A proline sits where a loop turns into a helix on the STAS-like domain-containing protein from Conexibacter, the target here. A serine follows it, and small, mostly nonpolar loop residues lie alongside. The binder is a 117-residue nanobody. None of its versions has been made or assayed, so every structure and every effect on binding is a computed prediction.

The target, possibly one domain of a larger protein: MGVSTTHTTIRPADLFGPVLVGRDEAADLRRDVEQRVEAGERVVFDFSGVVALAPSFADELLAKLPPHALDGGKVAVEHLDRSSSGLVEMAISRRR

The starting nanobody: QVQLQESGGGLVQPGGSLRLSCAASGSPISDKLVGWYRQAPGKQREPVAISPREGKPWYAEPVKGRFTISRDNAQNKVYLQMNSLKPEDTAVYYCWLFDPSRDPTSWGQGTQVTVSS

Co-folded model of the target and the binder:
Amino acid sequence: MGVSTTHTTIRPADLFGPVLVGRDEAADLRRDVEQRVEAGERVVFDFSGVVALAPSFADELLAKLPPHALDGGKVAVEHLDRSSSGLVEMAISRRR
Amino acid sequence: QVQLQESGGGLVQPGGSLRLSCAASGSPISDKLVGWYRQAPGKQREPVAISPREGKPWYAEPVKGRFTISRDNAQNKVYLQMNSLKPEDTAVYYCWLFDPSRDPTSWGQGTQVTVSS
């Protein structure tokens, strides 16, 4: 009775601090996540500890993910506050 | 268009207190996140305390219980009460404002805090 599916939780505040504004950092992380998803992993972004999320960071990290990653449930997002969730939804909506 | 001006820095002995003030002009702070960063010599600028529009402030671990951020939306001011100061608190302290509608961050010019015998 083993678990064969790899599951990764990424906490951006642990990587970049509580203020997420760097577009280059977001792009690097997105590329890593894309590779993990293509390898069959599930990824959860845990936004605990984030107090400010720039629209450009959200766009680069989340809105540029391929649709099969987000809509297919391979990438999930947890612990976003309401305003950040709306910003993320808007950024994704603009790319579809 | 937001301009931030810090004041209240200075030289203080270990264990002492200082209160930093930041006056904002050009835009109200009431709908913004505001806070304080610091930069010690040879180190990168790091966040110290952040006040959301509503809810609990965020504090960096080394300052929890010693520093208190507050805001006065009516006077467009942000404050940092610093108690039980230690030599490692020595840094230039910058007022900071996060406004996603205007290039996400604005900075003040900084005020020096020196904690030394």

Numbering runs sequentially along each chain, without an antibody scheme. The site comprises the target's loop residues P18, V19, V21, G49 and V51 to A54, and its helical P55 (the proline), S56, S83 and L87. At the start, the binder's framework P47 rests on target P18. In CDR2, I50 meets target V51, and W58 meets both. L33 of CDR1 covers target A52. In CDR3, W96 lies against target V19, and F98 against V21, A52 and A54. Each variant is made from, and compared with, the best design so far, the incumbent.

P104W, in CDR3, brings a predicted gain and is kept. Neither the proline nor the tryptophan touches the target steadily, but the binder's neighbouring D103 acquires a hydrogen bond to the backbone of target S56. Removing the proline may free the loop to position that aspartate.

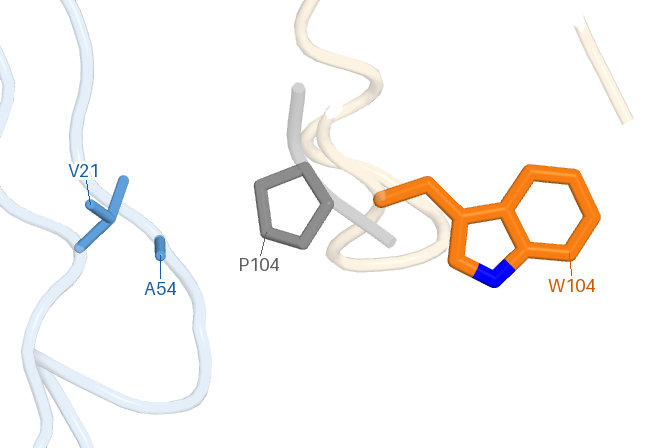
P104W near target V21 and A54, with the old side chain gray, the new one orange and target residues blue. Only one of the repeated predictions is pictured each time, with dashes for its possible hydrogen bonds; only those that persist from model to model count as bonds in the text.

P100V, also in CDR3, leaves predicted binding about the same, and the incumbent stays. The proline grazes target P55, while the valine brushes L53, P55 and L87. Valine suits these nonpolar neighbours, but such glancing contact apparently adds little.

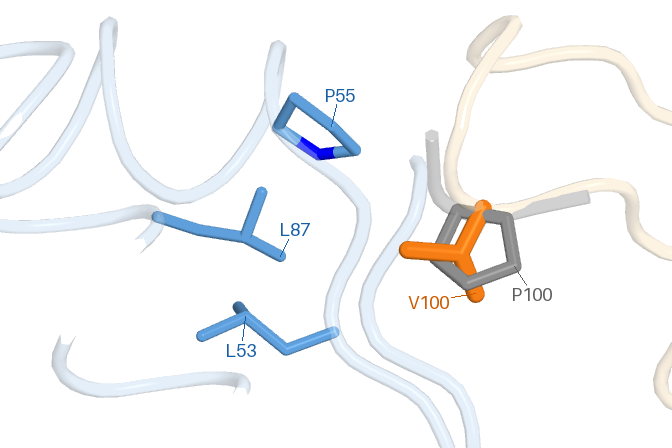
P100V beside target L53, P55 and L87.

With D103F, the nanobody is expected to be a far weaker binder, and the edit is dropped. The aspartate nestles against target P55 and S56, hydrogen bonding to the serine's backbone and side chain. With phenylalanine, no reliable binding pose emerges. The first turn of a helix exposes backbone NH groups that a carboxylate can cap, a service a hydrocarbon ring cannot offer.

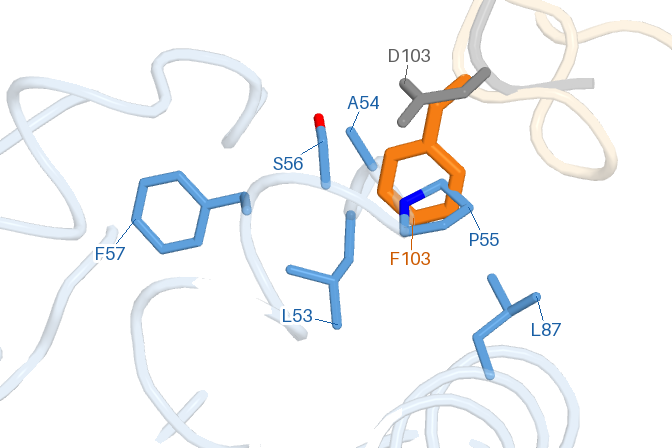
D103F laid onto the earlier design's pose, near target P55 and S56.

T105Q, further along CDR3, yields a predicted gain and joins the incumbent. The threonine has no lasting contact with the target, whereas glutamine reaches V21. Its extra length probably lets it lie against the valine while its amide stays in water.

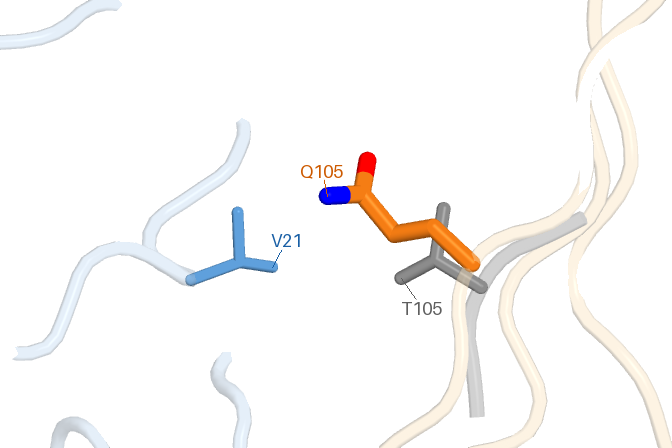
T105Q beside target V21.

The CDR3 pair W96F/D103Y produces a large predicted loss and is discarded. In the incumbent, W96 covers target V19 and D103 bonds to target S56, but the variant cannot be placed with confidence. Losing the aspartate could be enough, given D103F, so the effect of the smaller ring at 96 remains unknown.

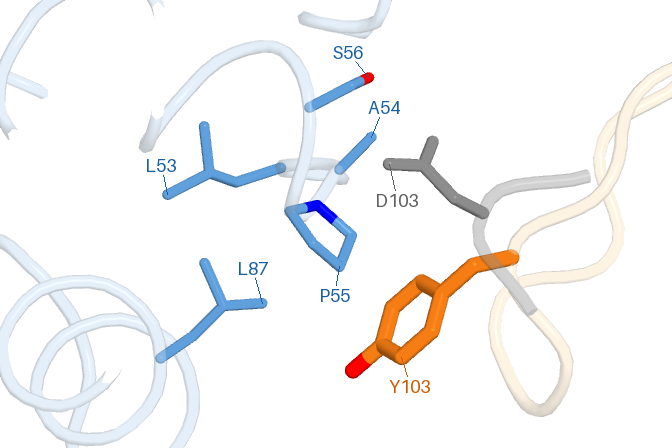
D103Y near target P55, S56 and L87.

L33Y/P100V is expected to be a stronger binder, and both edits are carried forward. In CDR1, the tyrosine retains the leucine's contacts with target V51 and A52 and adds a hydrogen bond to the V51 backbone. V100 now settles against target P55 and L87, where the proline only skimmed P55. Although P100V alone was neutral in an earlier incumbent, L33Y is never tried alone, so the credit stays with the pair.

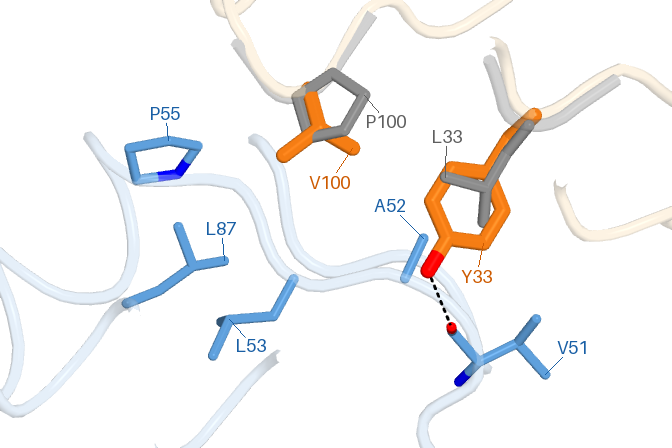
L33Y and P100V with target V51, A52, L53, P55 and L87.

Y33K gives a predicted loss, so tyrosine stays. Lysine still hydrogen bonds to the backbone of target V51 and touches A52, but it no longer packs against V51. A flexible, charged chain seems a poorer cover for this nonpolar loop than a flat ring.

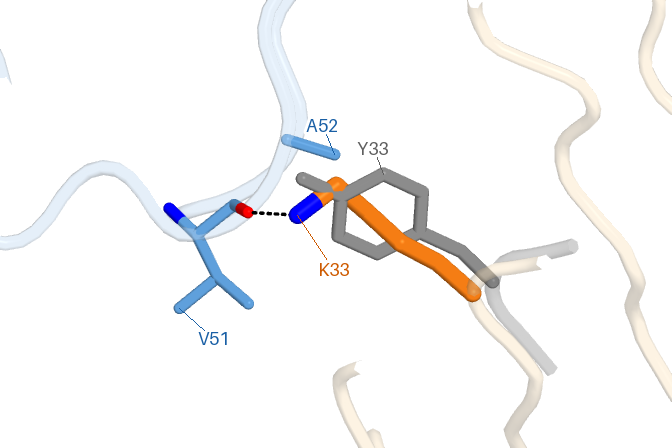
Y33K beside target V51 and A52.

For F98H/V100D, in CDR3, the predicted loss is large, and neither edit is kept. The incumbent's F98 spans target V21, A52, L53 and A54, and its V100 sits on P55 and L87. The variant has no dependable pose. Both edits bring polar groups to a hydrophobic surface, where shedding water would be costly, though their shares cannot be separated.

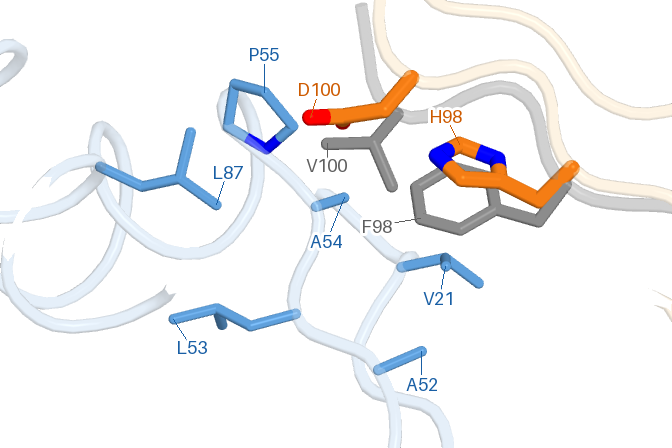
F98H and V100D laid onto the earlier design's pose, with target V21, A52 to P55 and L87.

Y33H/S101D/W104E delivers a predicted gain and becomes the incumbent. Histidine keeps the contact with target A52 but gives up the tyrosine's packing and hydrogen bond at V51. CDR3 positions 101 and 104 make no steady contact before or after, while the binder's F98 trades target A52 for P55. These contacts do not explain the gain, and no single edit can claim it. Tryptophan itself is evidently dispensable at 104, consistent with the earlier benefit coming from the removal of proline.

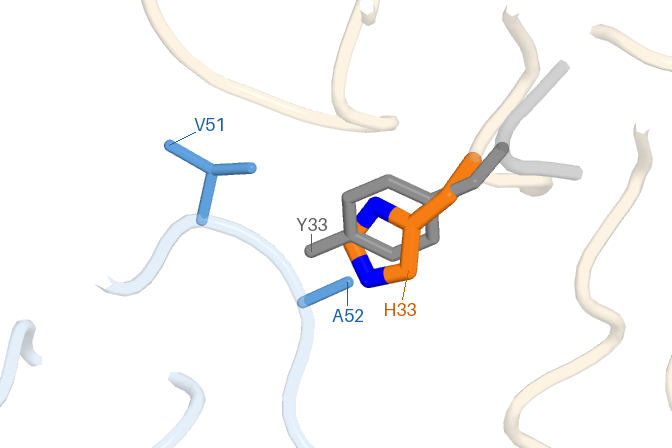
Y33H beside target V51 and A52.

Q105F is expected to make a much weaker binder and is set aside. Glutamine leans on target V21, but with phenylalanine no convincing pose is found. A nonpolar ring might seem a natural partner for valine, yet it may be too broad and rigid for a spot that accepts a slender chain.

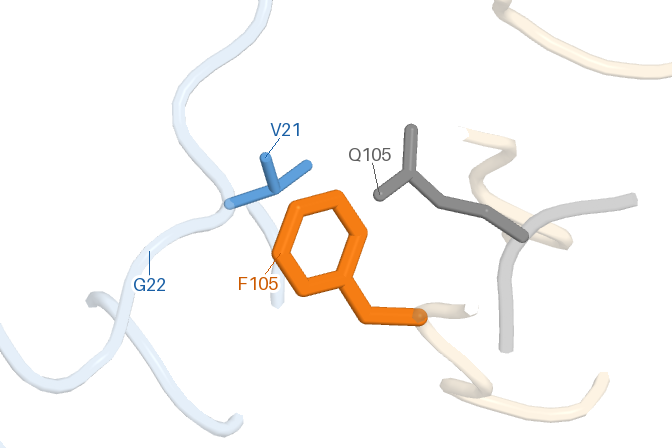
Q105F near target V21 and G22.

R53L, in CDR2, makes no appreciable difference to predicted binding and is not adopted. The arginine only just reaches target S83, and the leucine has no regular partner, although the binder's adjacent P52 comes to rest on target V51. Position 53 appears peripheral.

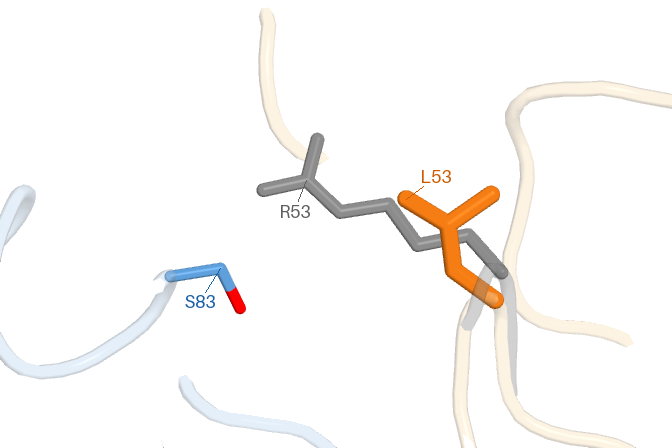
R53L near target S83.

D103H incurs a large predicted loss, and the aspartate is retained. Histidine still touches target P55 but abandons S56, instead meeting S83 and L87 and hydrogen bonding to S83. The pose shifts: the binder's W58 picks up target G17 and its F98 regains A52, while its H33, P47 and I50 lose target A52, P18 and V51, respectively. The new contacts apparently cannot repay the loss of the helix cap and the packing elsewhere.

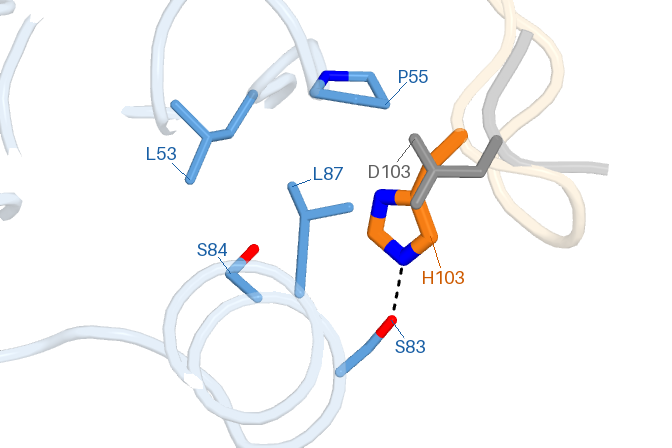
D103H with the old binder laid onto the new pose, near target P55, S83 and L87.

The D103S variant is expected to be a far weaker binder and is dropped. Serine preserves the hydrogen bond to the backbone of target S56, but loses the bond to its side chain and the packing on P55 and S56. Being small and polar is thus insufficient. Aspartate's reach, paired oxygens and negative charge probably act together at the positive end of the helix.

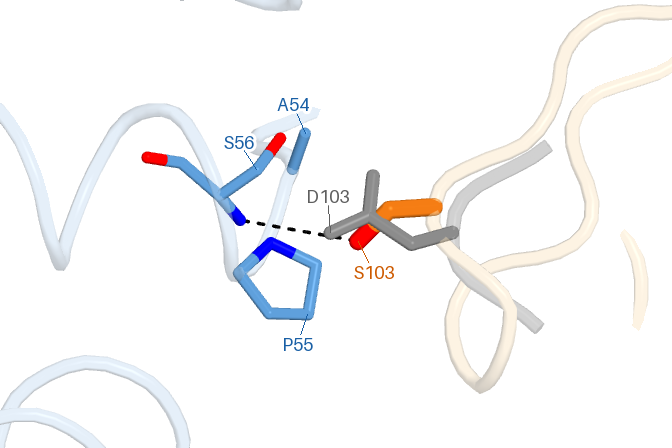
D103S beside target A54, P55 and S56.

With W58F, in CDR2, predicted binding is essentially unchanged, and tryptophan stays. Either side chain lies against target P18 and V51, suggesting that a single aromatic ring covers this patch adequately.

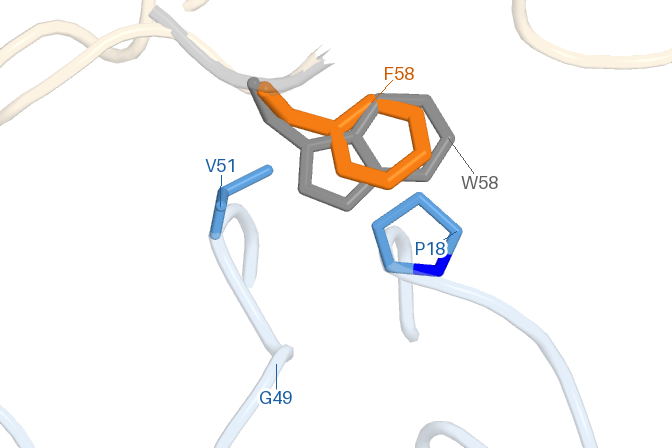
W58F with target P18, G49 and V51.

A predicted loss follows H33Q, leaving histidine in place. Glutamine holds on to target A52 and restores the hydrogen bond to the V51 backbone, while the binder's F98 slips off target P55. As with lysine, that bond does not ensure a good result. Both flexible chains fall short of the rings they replace, so shape may matter more here.

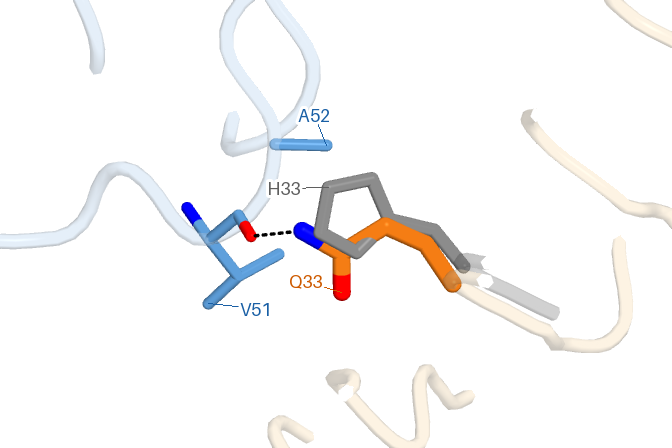
H33Q beside target V51 and A52.

F98V causes a large predicted loss and is not kept. Phenylalanine bridges target V21, A54 and P55, whereas valine scarcely reaches V21. The side chain remains hydrophobic, so the likely cause is lost size and reach.

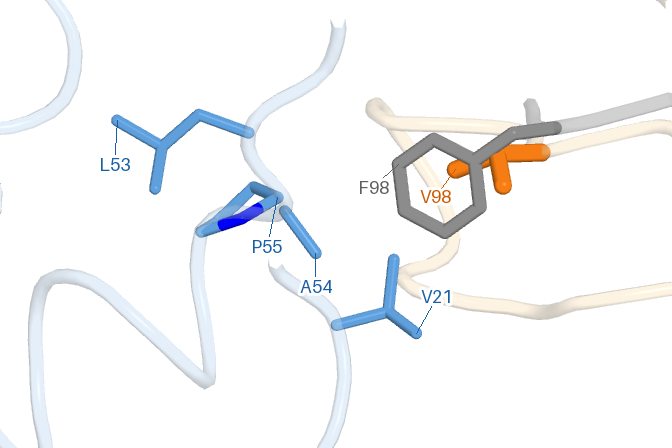
F98V with target V21, L53, A54 and P55.

The best design overall carries L33H/P100V/S101D/P104E/T105Q. Its interface is modelled with confidence, and it is expected to be a far stronger binder than the starting nanobody.

Its sequence: QVQLQESGGGLVQPGGSLRLSCAASGSPISDKHVGWYRQAPGKQREPVAISPREGKPWYAEPVKGRFTISRDNAQNKVYLQMNSLKPEDTAVYYCWLFDVDRDEQSWGQGTQVTVSS

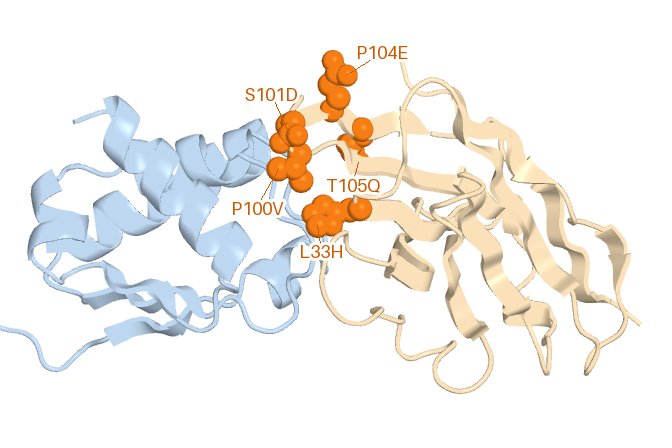
The final complex, with the target pale blue, the binder pale orange and side chains that differ from the start as orange spheres.

For this target, the predictions favor an aspartate at binder position 103, capping the helix at target P55 and S56, and a large hydrophobic ring at 98, bridging target V21, A54 and P55. Around these, they favor a ring such as histidine or tyrosine at 33 over target A52, slender glutamine at 105 against V21, and a residue other than proline at 104. Valine at 100 fits against target P55 and L87, though it shows no benefit alone. Either tryptophan or phenylalanine serves at 58, over target P18 and V51. The binder's P47, I50 and W96 complete the nonpolar contact, but are never varied on their own. The predictions weigh against replacing D103, shrinking F98, making 98 and 100 polar together, putting a bulky ring at 105, and exchanging the ring at 33 for a flexible polar chain, even one that forms a hydrogen bond.